A tryptophan, perched in a loop just before a helix, is the bulkiest residue of the site on this target, a Nudix hydrolase domain-containing protein from the Patescibacteria group. Facing it is a three-helix minibinder of 68 residues.

Target sequence, possibly one domain of the protein: MNQVVVGIISRETRRGIEYLLLSSKRDFGKFTGFYYPPGGHLENGENEENALVREIKEELRIKVKPINKVAETSSDIKGQLTHWWMCQADTSKIKIQTDEIKNLRWFTREEIIKSKNIWPATKNIFQKYIFDKS

Starting binder: NLSWEERAKIYREFFREVRKNGVSPSEFGLSEDQWEALEELADSVESEEDFELFMELLEYFLEKAAKR

In silico complex, binder last:
């Protein structure tokens, strides 16, 4: 089964807890620039925590500390399992490392709920597993 | 006339069969990135709005492929 890790990076500010999302330069028509969290595929023999650290370092030039897994989701279409992790990071020196990333943005809970430019899969995970912890 | 739920189910089954049979996205004129985005949206459909977003992207990609 194909395996993917996704890092939910948060910070506390005067606006409350904010989450780091990024967007792609790839042409998806009206969906160009839609936001999603950083992550990537596990390599053969790699554990989830090491994959998170490696992928996010490659994308954003920061070192994350995986804290806890909050969800696993599967795709029967793709034959894929996605592991969602809360992460901490020193985000003072974030630097986009690839030409494929268009923007980085910090979103509050309300912004994630209300924004129309976040991929539906991302909104669903936040609502089900991060905001709705009942 | 089919409901959006019936149509969404048909598209999910279609993408599942394409992947199961190892058919390349290029046979539909699409890139790997475009195909993955469609699969992601198809997996995420939980409402009529979600299905409309999926259909908009599918139509955009197919129209773009037809102009090549």

All structures and binding effects here are computed predictions, and none has been measured. Each trial changes the current lead, the best binder so far, and is compared with it.

## Trial 1: Q34E+L41F

Problem: In the binder's second helix, Q34 has no steady target contact, while L41 rests on target W119 and P120. What does Q34E+L41F do?

Solution: Computed binding goes up, and both changes are kept. F41 retains the leucine's partners and adds target F31, while E34 stays out of contact. The ring plausibly fills this hydrophobic patch better, though neither change is tested alone.

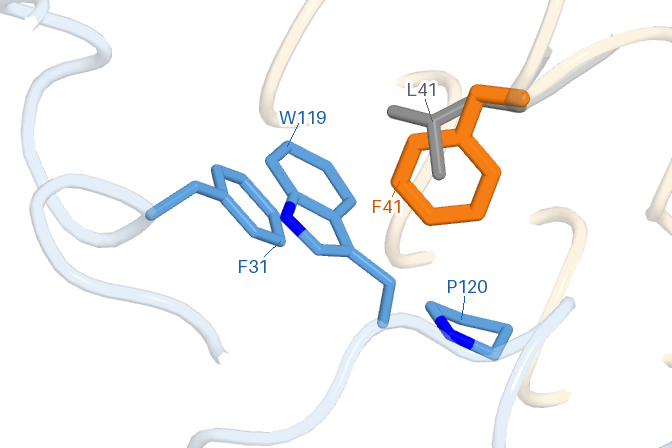
L41F beside target F31, W119 and P120, with the old side chain gray, the new one orange and target residues blue. Throughout, dashed lines are the polar contacts of just the one model drawn; the text goes by what most predictions agree on, which may be fewer bonds.

## Trial 2: L53M

Problem: Binder L53, in the third helix, leans on target F31. How does methionine compare?

Solution: L53M is predicted to stabilize the complex and joins the lead. M53 touches target P120 as well as F31, although binder F41 loses F31. The longer, flexible chain probably spans the patch more easily.

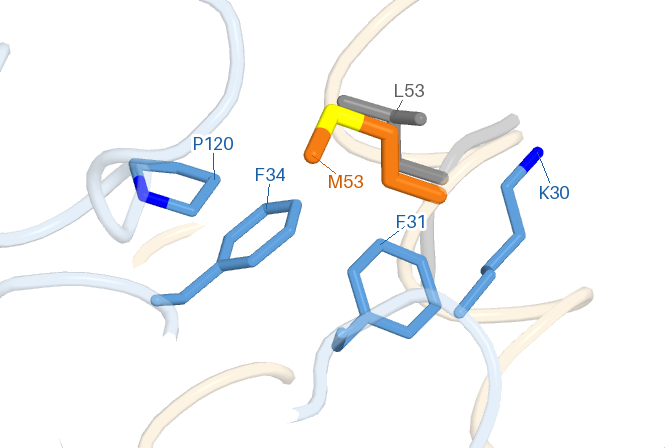
L53M with target K30, F31, F34 and P120.

## Trial 3: S44H

Problem: Binder S44, in the second helix, touches target A121 and makes a backbone hydrogen bond with target N124. What follows from S44H?

Solution: The variant is less likely to bind, by the model, and is dropped. H44 merely repeats the serine's contacts, while binder E36 loses its salt bridge to target K78. That distant loss may matter, but its cause is unclear.

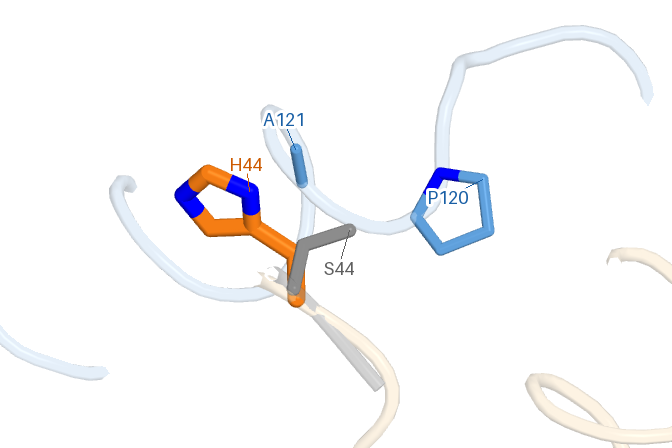
S44H with target P120 and A121.

## Trial 4: E46K+L57E+F61W

Problem: Binder loop residue E46 touches target N124 and pairs with target K128. In the third helix, L57 nestles among target F28, F31 and W119, and F61 meets F28. How does E46K+L57E+F61W fare?

Solution: It is predicted to be severely harmful and is discarded. The model cannot place this binder reliably. Lysine facing lysine, a carboxylate among aromatic rings and an oversized residue at 61 are all possible causes.

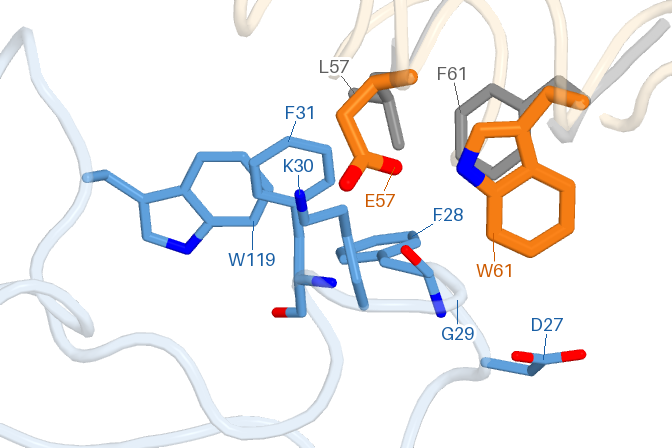
L57E+F61W, overlaid on the current lead's pose, with target D27, F28, G29, K30, F31 and W119.

## Trial 5: F61N

Problem: Binder F61 lies against target F28. What happens with a small, polar asparagine there?

Solution: F61N is predicted to be harmless but no improvement, so the lead stands. N61 has no lasting target contact, while binder K64 gains a hydrogen bond to the backbone of target D27. The ring appears dispensable.

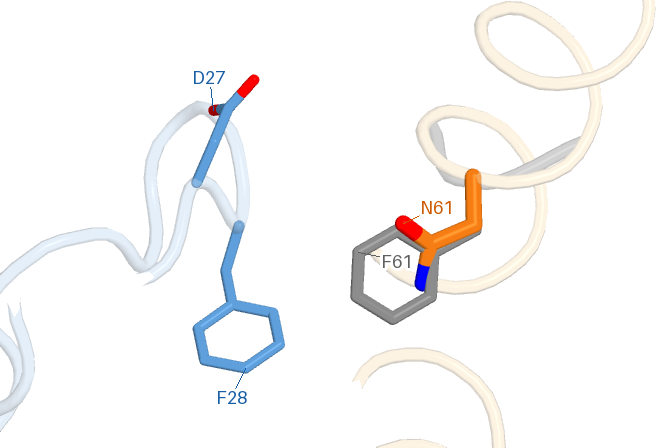
F61N with target D27 and F28.

## Trial 6: D43H+Y60I

Problem: Binder D43, in the second helix, hydrogen-bonds to target S75 and touches target I77. Y60, in the third, lies along target D27, F28 and G29 and hydrogen-bonds to D27. What is the effect of D43H+Y60I?

Solution: Computed binding goes down steeply, and neither change is kept. No dependable pose emerges. Isoleucine cannot supply the tyrosine's hydrogen bond, and histidine may not suit S75, so either could be responsible.

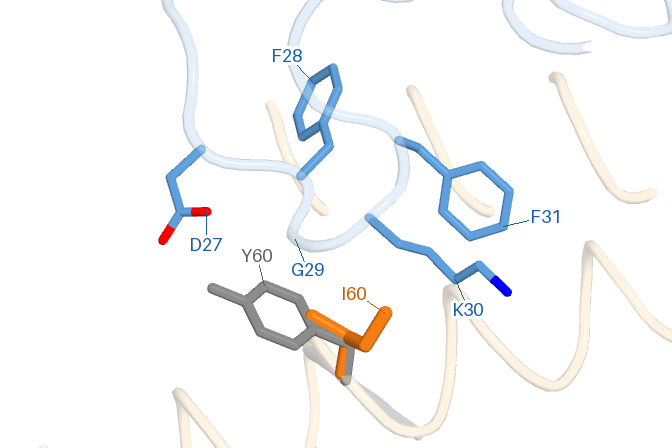
Y60I, overlaid on the current lead's pose, with target D27, F28, G29, K30 and F31.

## Trial 7: R19Y+Y60K

Problem: Binder R19, in the first helix, hydrogen-bonds to the backbone of target I77 and touches target K78, while Y60 covers target D27 to G29. Where does R19Y+Y60K lead?

Solution: The pair is predicted to destabilize the complex greatly and is rejected. The binder's position becomes uncertain. Lysine could in principle pair with D27, but it lacks a flat ring, and losing the arginine may add to the damage.

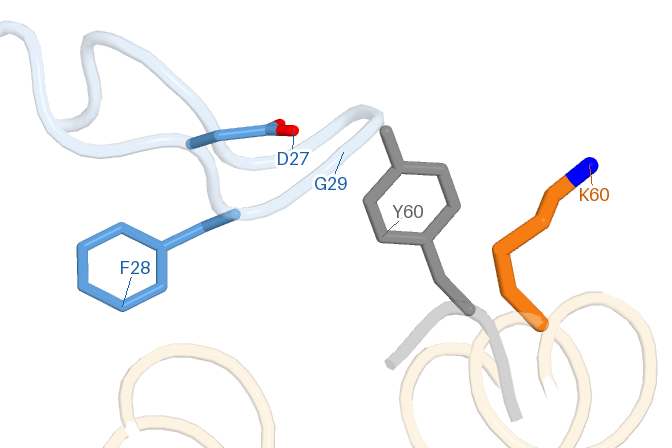
Y60K with target D27, F28 and G29.

## Trial 8: E46P

Problem: Binder E46, between the second and third helices, touches target N124 and forms a salt bridge with target K128. What does proline do in this loop?

Solution: By the model, E46P is far less likely to bind, so glutamate stays. P46 only grazes N124, the salt bridge is gone, and binder S44 lets go of target A121 and N124. Proline probably reshapes the loop as well as removing its charge.

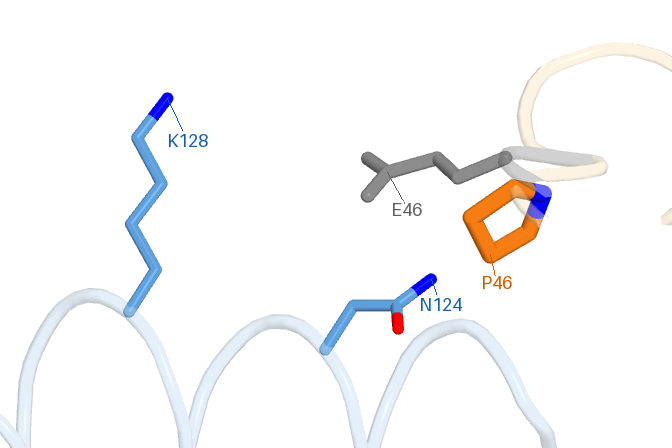
E46P with target N124 and K128.

## Trial 9: A42I+F61K

Problem: Binder A42, in the second helix, just brushes target I77, and F61 contacts target F28. How does A42I+F61K compare?

Solution: Computed binding goes down, leaving the lead as it is. I42 gets no better hold on I77. K61 keeps F28 and hydrogen-bonds to the backbone of target D27, but binder E36 loses target K78. These contacts do not reveal which change is costly.

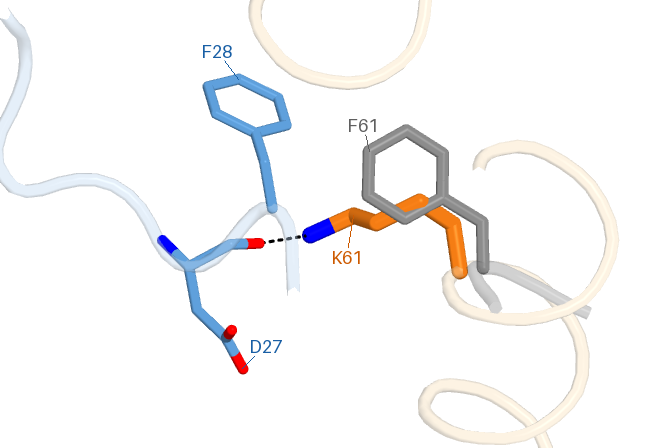
F61K with target D27 and F28.

## Trial 10: E39Q+L57F

Problem: Binder E39, in the second helix, lies against target I77 and K78, and L57 sits among target F28, F31 and W119. What comes of E39Q+L57F?

Solution: The combination is predicted to be harmful and is set aside. Both new residues keep the old partners, but binder Y60 no longer presses against target D27. The larger F57 may nudge the tyrosine, or the lost negative charge near K78 may matter.

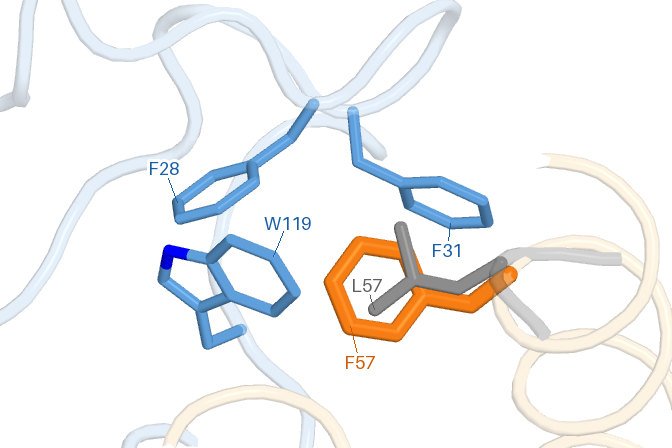
L57F with target F28, F31 and W119.

## Trial 11: F61L

Problem: Binder F61 still rests on target F28. What does leucine do in its place?

Solution: F61L is more likely to bind, by the model, and becomes the current lead. L61 only skims target D27 and F28, yet binder F41 regains target F31 and binder K64 bonds to the D27 backbone. Asparagine allows that bond too, without a net gain, so leucine may help by being smaller than phenylalanine yet still hydrophobic and helix-friendly.

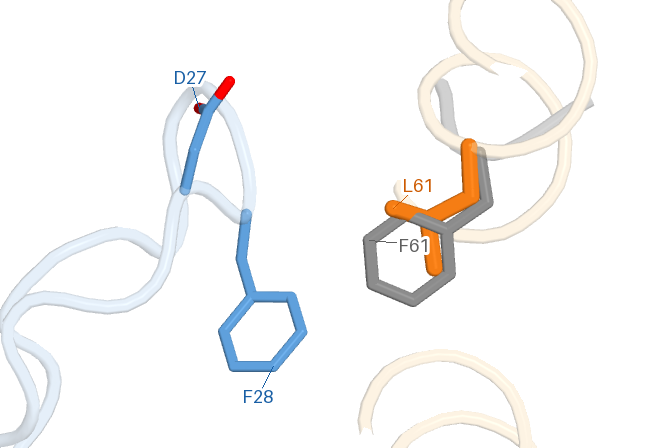
F61L with target D27 and F28.

## Trial 12: K9E+S44H+D50T

Problem: Binder K9, in the first helix, has no steady target contact. S44 meets target A121 and N124, and D50, in the third helix, hardly reaches target P120 and N124. What does K9E+S44H+D50T bring?

Solution: The set is predicted to stabilize the complex, and all three are carried forward. T50 settles against P120, H44 keeps the serine's contacts, and E9 stays off the interface. Threonine plausibly suits a nonpolar proline better than aspartate does. Since S44H alone lowers computed binding in trial 3, it may be a passenger here or depend on its new surroundings.

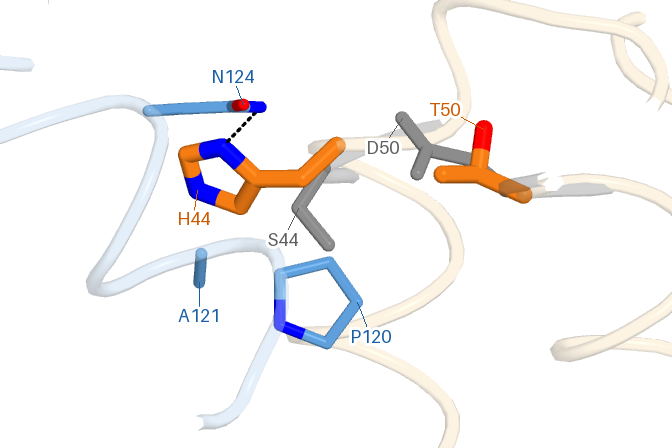
S44H+D50T with target P120, A121 and N124.

## Trial 13: E13S+S31T

Problem: Neither binder E13, in the first helix, nor S31, in the following loop, touches the target steadily. How does E13S+S31T turn out?

Solution: Computed binding goes up, and both changes enter the lead. Neither new residue makes steady contact, although binder R19 now leans on target I77 and binder E40 on target K78. The effect seems indirect, and the contacts leave it unexplained.

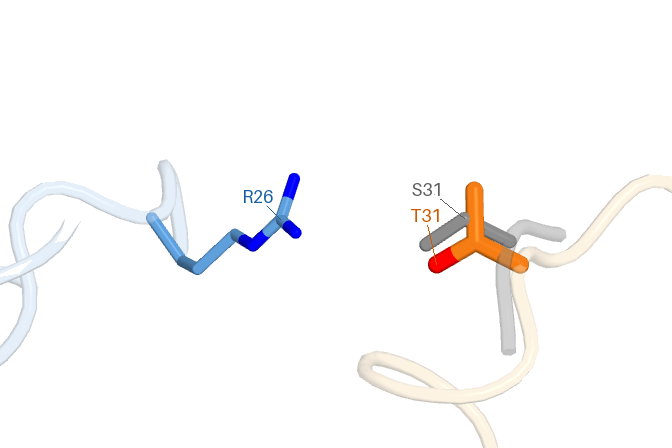
S31T with target R26.

## Trial 14: K64R

Problem: Binder K64, in the third helix, forms a salt bridge with target D27 and hydrogen-bonds to its backbone. How does arginine compare?

Solution: K64R is predicted to be harmful, so lysine remains. R64 keeps both interactions and also lies against D27, but binder R16 loses its salt bridge to target D76, and binder E40 no longer rests against target K78. The bulkier group may shift the binder at the expense of those contacts.

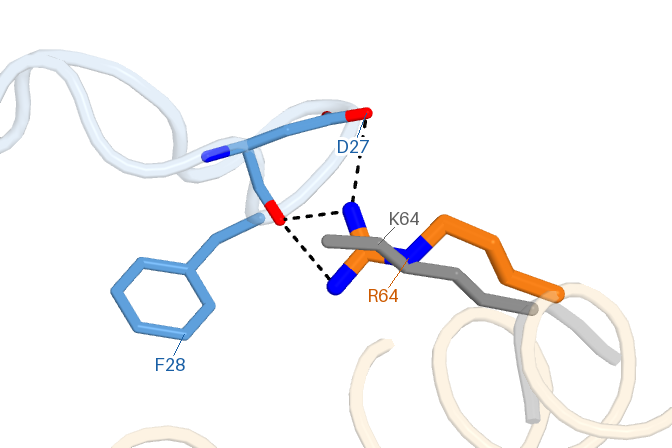
K64R with target D27 and F28.

## Trial 15: F15Y+E56K

Problem: Binder F15, in the first helix, touches target I77. E56, in the third, lies against target K30 and F31 and forms a salt bridge with K30. What does F15Y+E56K do?

Solution: It is predicted to destabilize the complex severely and is not kept. K56 puts a positive charge beside K30, Y15 loses I77, and binder R19 loses its hydrogen bonds to the target backbone at I77 and K78. Charge repulsion and a poorly accommodated hydroxyl could both contribute.

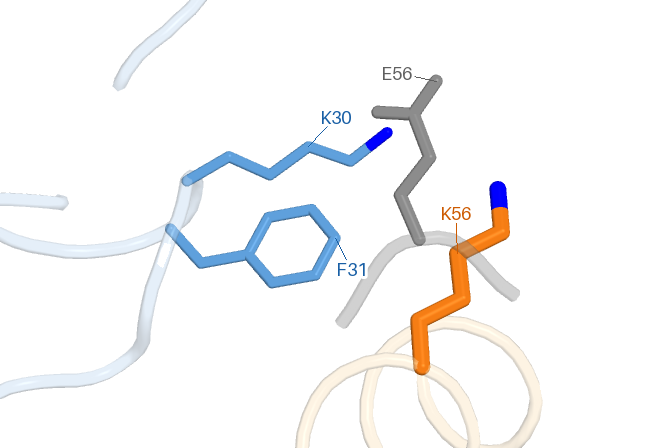
E56K with target K30 and F31.

## Trial 16: Y60H

Problem: Binder Y60 spans target D27, F28 and G29 and hydrogen-bonds to D27. What happens with histidine, another polar ring?

Solution: The model makes Y60H far less likely to bind, and tyrosine is retained. H60 hydrogen-bonds to D27 and the G29 backbone but no longer lies against D27, and binder L61 loses F28. Hydrogen bonding alone seems insufficient. The size and reach of tyrosine probably matter, which also fits the isoleucine and lysine variants.

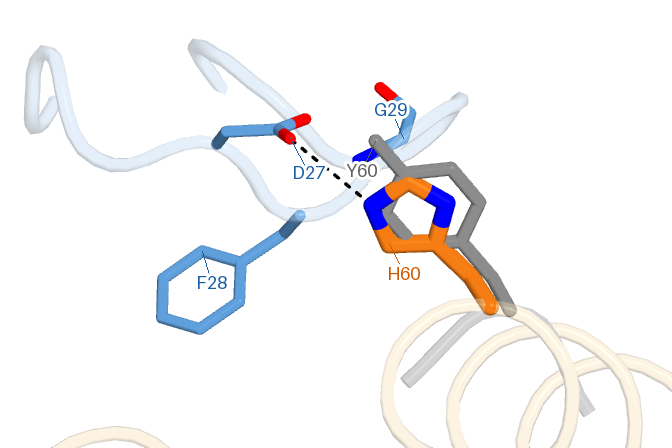
Y60H with target D27, F28 and G29.

## What this target wants

The best design overall comes from trial 13. It has a confidently modelled interface and is predicted to bind far better than the starting binder.

Final binder: NLSWEERAEIYRSFFREVRKNGVSPSEFGLTEDEWEALEEFADHVESEETFEMFMELLEYLLEKAAKR

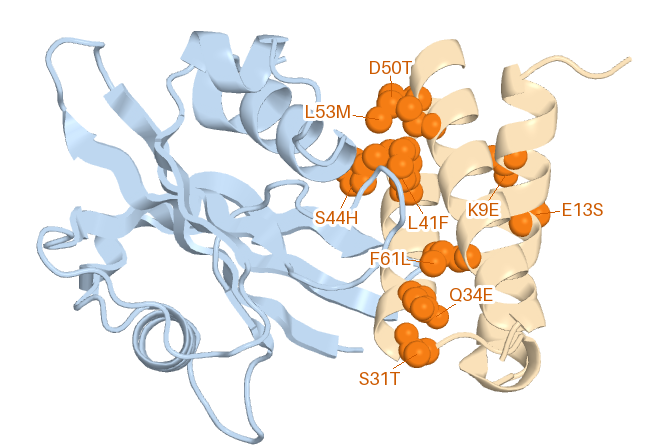
The whole final complex, with the target pale blue, the binder pale orange and side chains that differ from the start as orange spheres.

The predictions favor a hydrophobic center against target F28, F31, W119 and P120, supplied by binder F41, M53 and L57, with T50 and a modest leucine at 61 on its margins. Beside it they strongly favor tyrosine at binder position 60, covering target D27 to G29. Target I77 anchors another patch, surrounded by binder R12, F15, R16, R19, E39 and D43, with R19 bonding to the target backbone.

Around the rim, the modelled interface pairs opposite charges: binder D33, E40, E46 and E56 face target R26, K78, K30 and K128 in the respective pairs D33–R26, E40–K78, E46–K128 and E56–K30, while binder R16 meets target D76 and binder K64 meets target D27.

Single changes argue against histidine at binder position 60, proline at 46 and arginine at 64. Combined changes suggest, less firmly, avoiding positive charges at 46 and 56, charge or extra bulk at 57, and replacements for F15, R19 or D43.